Mutations in an antibody Fv designed against an HPr family phosphocarrier protein

The target was an HPr family phosphocarrier protein from a Lachnospiraceae bacterium. Its site consisted of a largely hydrophobic helical surface, bordered by polar and basic residues on neighbouring strands and a loop.

Target sequence: MLKKTVTIGMANGLDANEIAVLVQKSCKYSASVHLQIGTKKVNAKSIMGMLNICEAKGTEITLICDGSDEEKALNDIAAYIESGK

Starting Fv: VH: EVKLVESGGGLVAPGGSLKLSCAASGFSVNKYLMSWVRQTPEKRLEWVAYIMGTESFTYYPDTVKGRFTISRDNAKNTLYLQMSSLKSEDTAIYYCIRITYNSTYWGQGTTLTVSS VL: DVLMTQTPLSLPVSLGDQASISCRSSQTSLDDDVEEEFEWYLQKPGQSPKLLIYRVSDRASGVPDRFSGSGSGTDFTLKISRVEAEDLGVYYCFQALDLPFTFGGGTKLEIK

Co-folded model of the target and the binder:
């Protein structure tokens, strides 16, 4: 299991499109992928759970990846959150 | 005021094709999770597809994957469901739905009947 | 696919009674801290379904407080503390934790 604190760098924060991209990226990996904001923990593979998130650029969140490809998942998803790319 | 108006239902022979439309007003279809859900004559509710995001990310259950295509026209603010290789099991009322985490809006539905 | 099993299939009641509807999923949430995406819908006669409860226990806007949802893991319950005539119809549970999203088979709430 790997954890990393990331700062949202996307211009619109975690708006509907960015959530859709994050769900698709997360689903490519066999590792579980979760976002934690304060006490709230959300499955990043769940579109319904992710729609509940409404966080702006500059917010810190914790990315949690656990599984056989956890390092690839962490690096890919963290890079997207921090840059939107 | 959010409105969703489905149209395009009808009677189709097995193996046929049909395209459903959903005219949306009061919001932009490209900014929400949009979906189709159907209700069979037995009153079962079955989720059919969703579309979300500017790159039009889609998902289908295996029961319709390869036969149904969800799409949208952002300029017309309209959601579509293209159906092909229709089976008697596809007979249902088809609802257009806008989804957020704490609210859903359903249209009135449009009826597809697949019968010889 | 996650199978959602509702009981009972039909629930005859008198007005003013408490009603209880159960839904069991074939899979549990695997993570203790993850919010559950479990919902209840009501379809009144001649209408489209309407959201009653989201995230197990949160009432949707405009839903009276006589409706309450509870549960965790595989077992979820909808309770109506005092049934009114406007509550009659078919109740469906729904899960959005795993794709494809699935509904329960429905529970018809009707007058004795």
């Amino acid at each position: 299991m790997l954890k990393k604190t990331v700062t949202i760098g996307m211009a619109n924060g975690l708006d509907a499109n960015e959530i859709a991209v994050l769900v698709q990226k997360s689903c490519k990996y066999s590792a579980s992928v979760h976002l934690q904001i304060g006490t709230k923990k959300v499955n990043a593979k769940s579109i319904m759970g992710m729609l509940n998130i409404c966080e702006a650029k500059g917010t810190e969140i914790t990315l949690i990846c656990d599984g056989s490809d956890e390092e690839k998942a962490l690096n890919d998803i963290a890079a997207y959150i921090e840059s939107g790319k | 005021e959010v409105k969703l108006v489905e149209s395009g239902g009808g009677l189709v022979a097995p193996g046929g094709s049909l395209k459903l439309s959903c005219a949306a007003s009061g919001f932009s279809v490209n900014k929400y999770l949009m979906s189709w859900v159907r209700q069979t004559p037995e009153k079962r509710l079955e989720w059919v597809a969703y579309i979300m995001g500017t790159e039009s990310f889609t998902y289908y259950p295996d029961t319709v994957k390869g036969r149904f295509t969800i799409s949208r026209d952002n300029a017309k603010n309209t959601l579509y469901l293209q159906m092909s290789s229709l089976k008697s099991e596809d007979t249902a009322i088809y609802y257009c739905i806008r989804i957020t985490y704490n609210s859903t809006y359903w249209g009135q539905g449009t009826t597809l009947t697949v019968s010889s | 696919d996650v199978l959602m099993t509702q009981t009972p299939l039909s629930l005859p009641v008198s007005l003013g009674d408490q009603a209880s509807i159960s839904c069991r999923s074939s899979q549990t949430s695997l993570d203790d801290d993850v919010e559950e995406e479990f919902e209840w819908y009501l379809q009144k006669p001649g209408q489209s379904p309407k959201l009653l409860i989201y995230r197990v226990s949160d009432r949707a806007s405009g839903v009276p407080d006589r409706f309450s949802g509870s549960g965790s893991g595989t077992d979820f319950t909808l309770k109506i503390s005092r049934v009114e005539a406007e509550d009659l119809g078919v109740y469906y549970c729904f899960q959005a934790l795993d794709l494809p999203f699935t509904f329960g088979g429905g529970t018809k709430l009707e007058i004795k």

All structures were computed models, and all outcomes were predictions drawn from them rather than measurements. Residues were numbered sequentially along each chain; binder residues carry the label VH or VL, and unlabelled residues belong to the target. Each trial mutated the best design so far, termed the template.

Trial 1 combined VH Leu33Tyr with VL Arg55Leu. The leucine had rested against Leu51, while the arginine had touched Asn52 and lain near the like-charged Lys40. The pair seemed to leave predicted affinity far lower, and the starting design remained the template. The complex could not be modelled reliably, so the new contacts were unknown, although a tyrosine may have been too bulky beside Leu51.

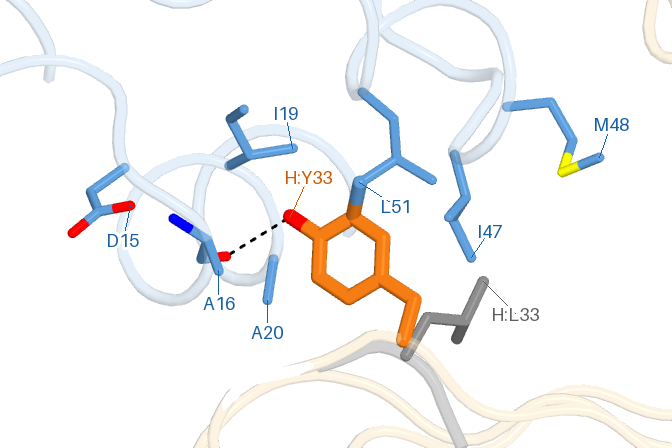
VH Leu33Tyr is shown near Ile47, Met48 and Leu51, with the old side chain gray, the new one orange and target residues blue. In every panel, a dashed line is a polar contact in that particular model; the discussion ignores those that don't recur across predictions.

Trial 2 introduced VL Arg55Lys/Phe101Ser, replacing the arginine beside Asn52 and a ring that covered Ile47 and Met48. The modelled complex was likely looser than with the template, and the pair was discarded. The lysine only grazed Asn52 and the serine made no lasting contact. New interactions between VL CDR1 and Lys41 apparently failed to make up for the lost packing.

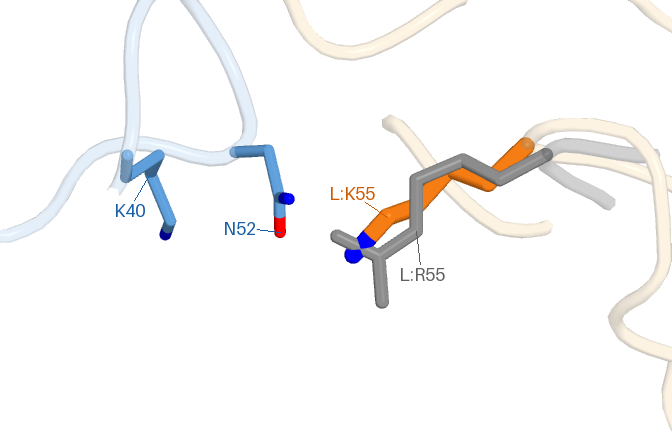
VL Arg55Lys is shown with Lys40 and Asn52.

Trial 3 tested VH Gly53Arg/Tyr101Ile. The glycine had lightly touched Asn17 and Ala20, and the tyrosine had lain against Leu51 and Asn52. Predicted binding worsened sharply, and the template was kept. No dependable pose emerged to explain this, but an arginine might not have fitted where glycine approached the helix.

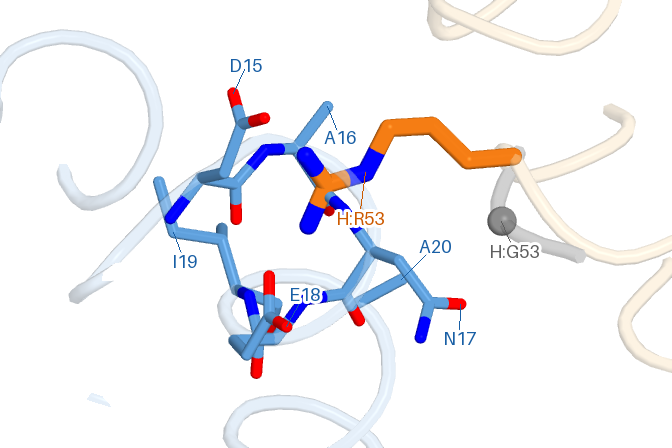
VH Gly53Arg, laid onto the earlier design's pose, is shown with target residues Asp15 to Ala20.

Trial 4 made VL Glu35Val/Glu39Trp. The first glutamate had contacted Lys40, and the second had scarcely reached Met48. Compared with the template, the variant showed essentially no change in predicted affinity and was not adopted. The tryptophan packed against Met48 and VL Asp31 gained a salt bridge to Lys41, while the valine only brushed Lys40 and Lys41. Gains and losses may have cancelled.

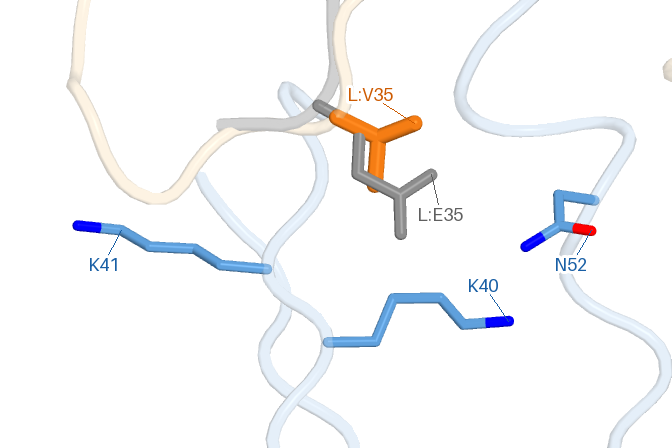
VL Glu35Val is shown with Lys40, Lys41 and Asn52.

Trial 5 paired VH Thr54Asn with VL Pro100Thr. The threonine had packed against and hydrogen-bonded to Asn17, whereas the proline had made no consistent target contact. Once introduced, the mutations improved predicted binding, and this variant became the template. VH Asn54 kept the packing and backbone hydrogen bond to Asn17 but lost the other bond, and VL Thr100 stayed off the target. Elsewhere, VL Asp98 gained a hydrogen bond to Asn43, VL Phe94 reached Met48, and VH Phe57 moved from Val21 to Val23. The benefit may therefore have been indirect, and could not be assigned to either mutation.

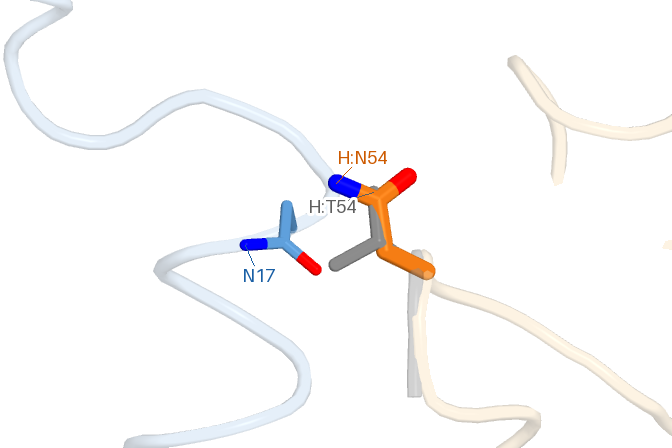
VH Thr54Asn is shown with Asn17.

Trial 6 examined VL Glu39Leu/Asp98Arg. The glutamate had grazed Met48; the aspartate had hydrogen-bonded to Asn43 and, backbone to backbone, to Ile47. This variant's computed binding was weaker than that of the template, which was retained. The leucine made no stable contact, and the arginine kept the backbone bond but lost Asn43 and sat close to Lys45, where repulsion plausibly contributed. VH Met52 also lost its packing against Ala16 and Leu51.

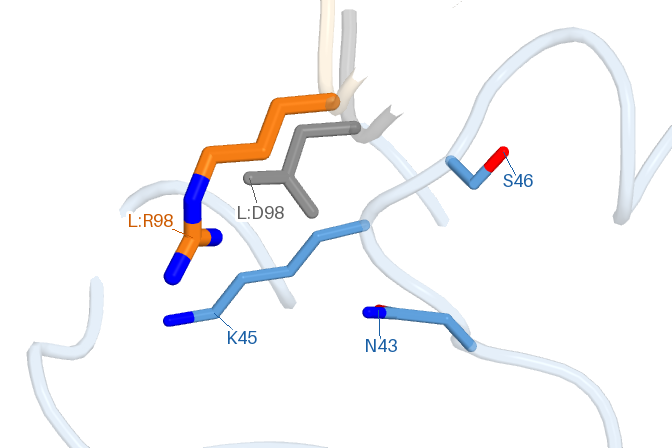
VL Asp98Arg is shown with Asn43, Lys45 and Ser46.

Trial 7 joined VH Tyr101Ser to VL Val34Tyr. In the template, the tyrosine had touched Asn52 and the valine Lys41. Together the mutations appeared to raise predicted affinity, and both were carried forward. The serine contacted Leu51 as well as Asn52, and the new tyrosine lay against His34 and Asn43, although the recently gained contacts of VH Phe57 and VL Phe94 disappeared. A small residue may have let VH CDR3 settle closer to the helix, or the new ring may have added useful packing on the strands.

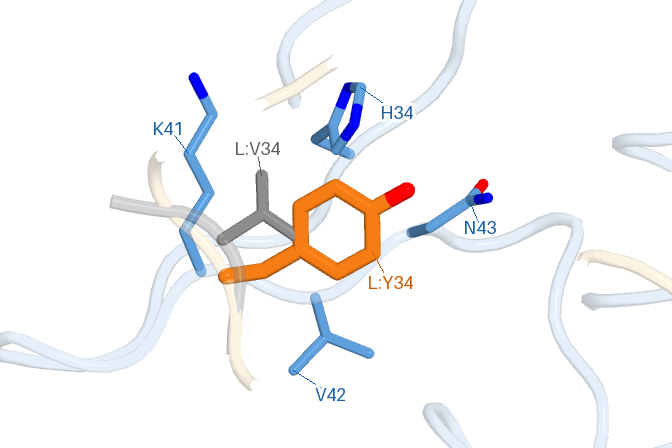
VL Val34Tyr is shown with His34, Lys41, Val42 and Asn43.

Trial 8 introduced VH Tyr50Thr/Asn54Arg, at residues that had engaged Ile47 and Asn17, respectively. The modelled complex was likely much looser than with the template, and neither mutation was kept. The arginine preserved the Asn17 contacts and added salt bridges to Asp15 and Glu18. However, the threonine did not reach Ile47, and VH Met52 lost Ala16, Ile19 and Leu51. The loss of hydrophobic packing probably outweighed the new charge pairs.

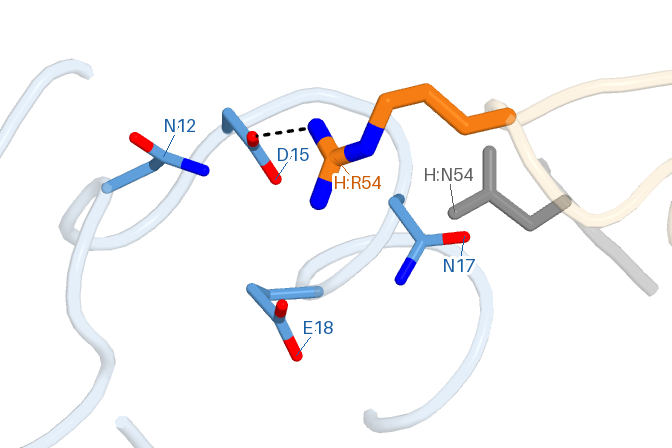
VH Asn54Arg is shown with Asn12, Asp15, Asn17 and Glu18.

Trial 9 combined VH Leu33Asp with VL Asp33Glu. The leucine had packed against Ile47 and Leu51, and the aspartate had formed a salt bridge with Lys41. Predicted binding worsened greatly, leaving the template unchanged. The binder could not be placed with confidence, but the cost of burying a carboxylate against hydrophobic side chains offered a plausible explanation.

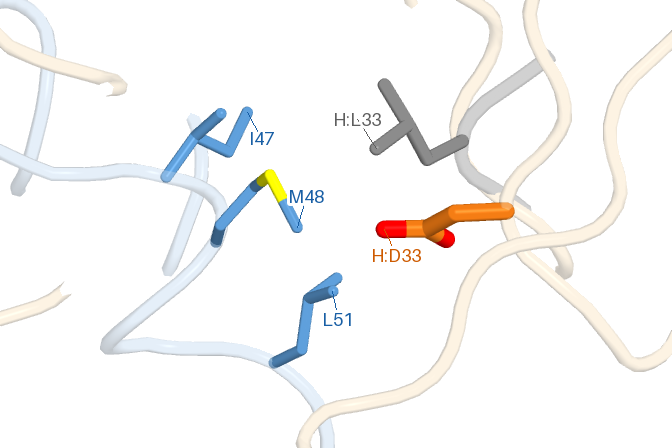
VH Leu33Asp is shown with Ile47, Met48 and Leu51.

Trial 10 tested VH Tyr50Ile/Met52Val. The tyrosine had rested on Ile47, and the methionine had spanned Ala16, Ile19, Ile47 and Leu51. Relative to the template, the variant showed a large loss of predicted affinity and was dropped. The isoleucine made no persistent contact, the valine reached only Ala16 and Ala20, and VL Asp98 lost its bond to Asn43. Hydrophobicity alone seemed insufficient, since neither shorter, branched side chain extended to Ile47.

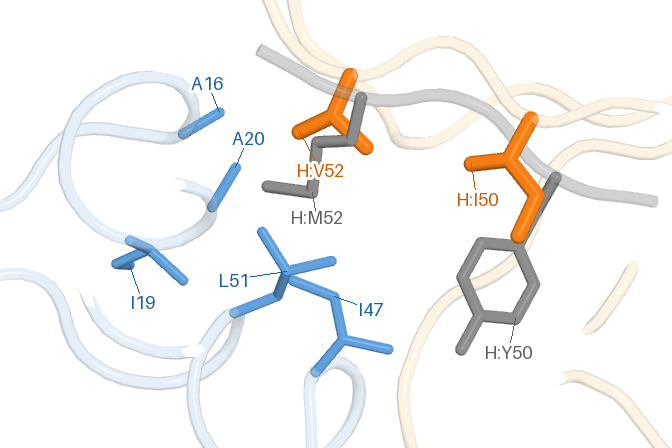
VH Tyr50Ile/Met52Val is shown with Ala16, Ile19, Ala20, Ile47 and Leu51.

Trial 11 made VH Lys31Arg/Tyr50Phe, replacing a lysine that skimmed Ala16 and the tyrosine on Ile47. In this binder, the mutations severely impaired predicted binding and were discarded. The arginine remained marginal, while the phenylalanine lost steady contact with the target. The salt bridge from VL Asp33 to Lys41 and the bond from VL Asp98 to Asn43 also vanished. The tyrosine hydroxyl may have helped position the ring or nearby loops, although the contacts did not show how.

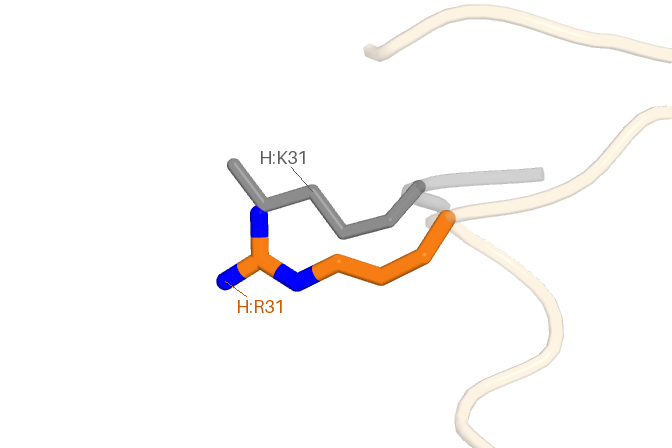
VH Lys31Arg is shown with no target residue near enough to be drawn.

Trial 12 examined VL Tyr34Val/Asp98Glu, the first of which restored the starting residue. The tyrosine had touched His34 and Asn43, and the aspartate had bonded to Asn43 and the Ile47 backbone. The variant's computed binding was stronger than that of the template, which it replaced. The valine returned to Lys41, and the glutamate kept both hydrogen bonds while also packing against Lys45. A longer acidic side chain probably suited this basic edge, though its effect was not separated from the reversion.

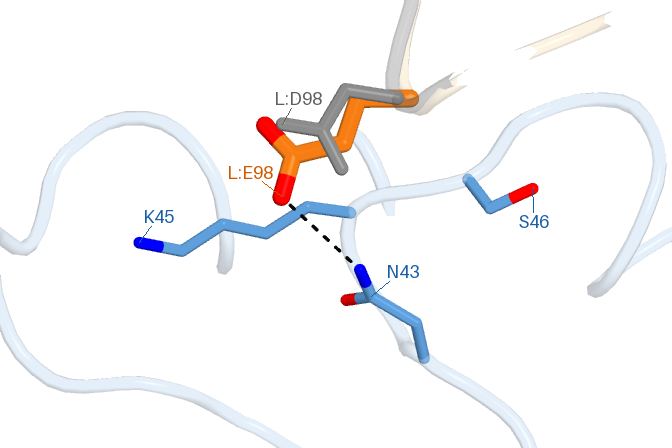
VL Asp98Glu is shown with Asn43, Lys45 and Ser46.

Trial 13 introduced VH Met52Leu/Thr104Ser. The methionine had contacted Ala16, Ile19, Ala20, Ile47 and Leu51, while the threonine had no regular partner on the target. The pair seemed to leave predicted affinity about where it was, and the template stood. The leucine touched only Ala20, the new serine stayed off the target, and VH Ser101 lost Leu51. The contacts did not explain why this thinner packing was tolerated.

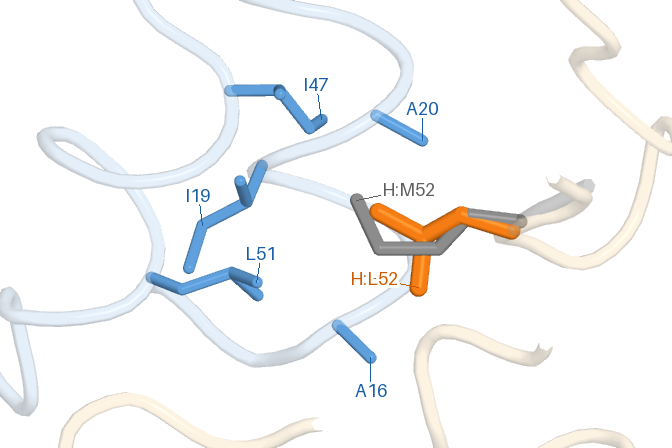
VH Met52Leu is shown with Ala16, Ile19, Ala20, Ile47 and Leu51.

Trial 14 paired VH Ser101Thr with VL Leu99Ala. The serine had lain against Leu51 and Asn52, and the leucine against Cys27. The modelled complex was likely far looser than with the template, and the pair was not retained. The threonine kept the serine's contacts, but the alanine lost Cys27 and merely brushed Lys45, and neighbouring VL Glu98 lost its backbone bond to Ile47. This suggested that the leucine had anchored VL CDR3, without excluding a cost from the branched threonine.

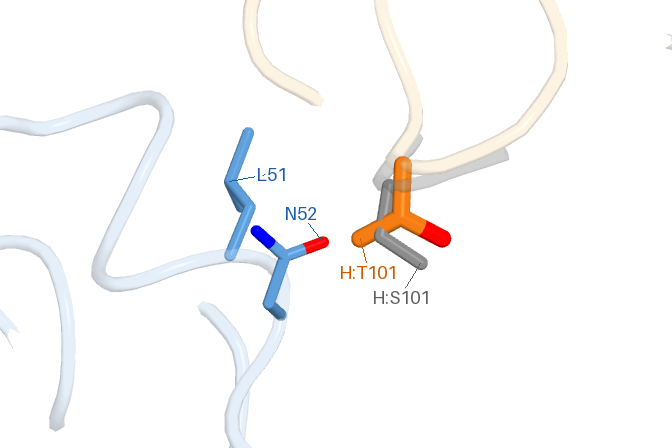
VH Ser101Thr is shown with Leu51 and Asn52.

Trial 15 combined VH Asn54Gln with VL Arg55Leu. The asparagine had made a backbone hydrogen bond to Asn17, and the arginine had hydrogen-bonded to Asn52. Predicted binding worsened, and the template was kept. The glutamine preserved the Asn17 contacts, whereas the leucine could only pack against Asn52, and VH Ser101 lost Leu51. Removing a polar partner from Asn52 was a likely cause.

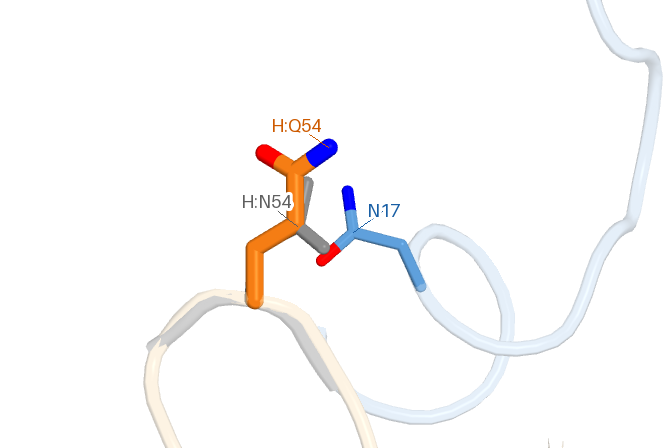
VH Asn54Gln is shown with Asn17.

Trial 16 tested VH Met52Leu/Asn54Arg, changing the methionine that bridged the hydrophobic helical surface and the asparagine at Asn17. Compared with the template, the variant showed no appreciable change in predicted affinity and was not adopted. The leucine touched Ala20 and Ile47, and the arginine held Asn17 while adding a salt bridge to Glu18. VH Ser101 exchanged Leu51 packing for a hydrogen bond to Asn52. The salt bridge apparently added little, and the tolerance of arginine here pointed to VH Tyr50Thr as the main liability in trial 8.

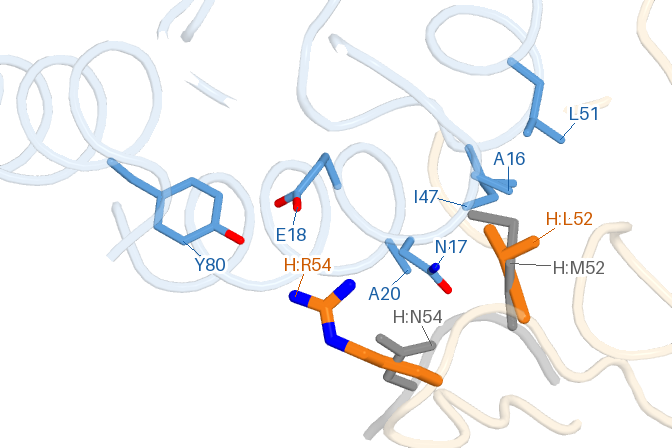
VH Met52Leu/Asn54Arg is shown with Asn17, Glu18, Ala20, Ile47 and Leu51.

The best design overall came from trial 12. It carried VH Thr54Asn/Tyr101Ser and VL Asp98Glu/Pro100Thr, and its predicted binding was far better than that of the starting Fv.

Final Fv: VH: EVKLVESGGGLVAPGGSLKLSCAASGFSVNKYLMSWVRQTPEKRLEWVAYIMGNESFTYYPDTVKGRFTISRDNAKNTLYLQMSSLKSEDTAIYYCIRITSNSTYWGQGTTLTVSS VL: DVLMTQTPLSLPVSLGDQASISCRSSQTSLDDDVEEEFEWYLQKPGQSPKLLIYRVSDRASGVPDRFSGSGSGTDFTLKISRVEAEDLGVYYCFQALELTFTFGGGTKLEIK

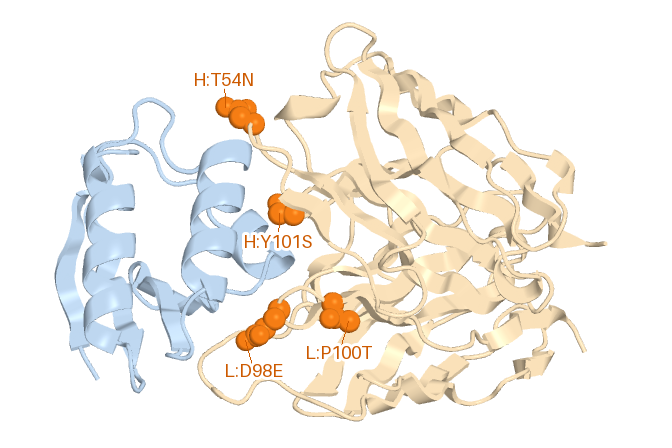
The final complex is shown with the target pale blue, the binder pale orange and side chains that differ from the start as orange spheres.

Because mutations were made in pairs, preferences at single positions remained inferences. The predictions favored a hydrophobic cover over Ile47, Met48 and Leu51, supplied by VH Leu33, VH Tyr50, VH Met52, VH Ile99, VL Ala96 and VL Phe101, with VL Leu99 against Cys27. Leucine was tolerated at VH 52, but every replacement of VH Tyr50, even phenylalanine, accompanied a large predicted loss. Around this core, they favored a small serine at VH 101 beside Leu51 and Asn52, a hydrogen-bonding arginine at VL 55 for Asn52, and glutamate at VL 98 for Asn43 and Lys45, with VL Asp33 and VL Val34 against Lys41. At VH 54, asparagine sufficed to hold Asn17, and added salt bridges brought no evident gain. The predictions disfavored variants that put bulk or charge at VH 33 or VH 53, placed positive charge beside Lys45, or shortened the hydrophobic side chains of VL CDR3.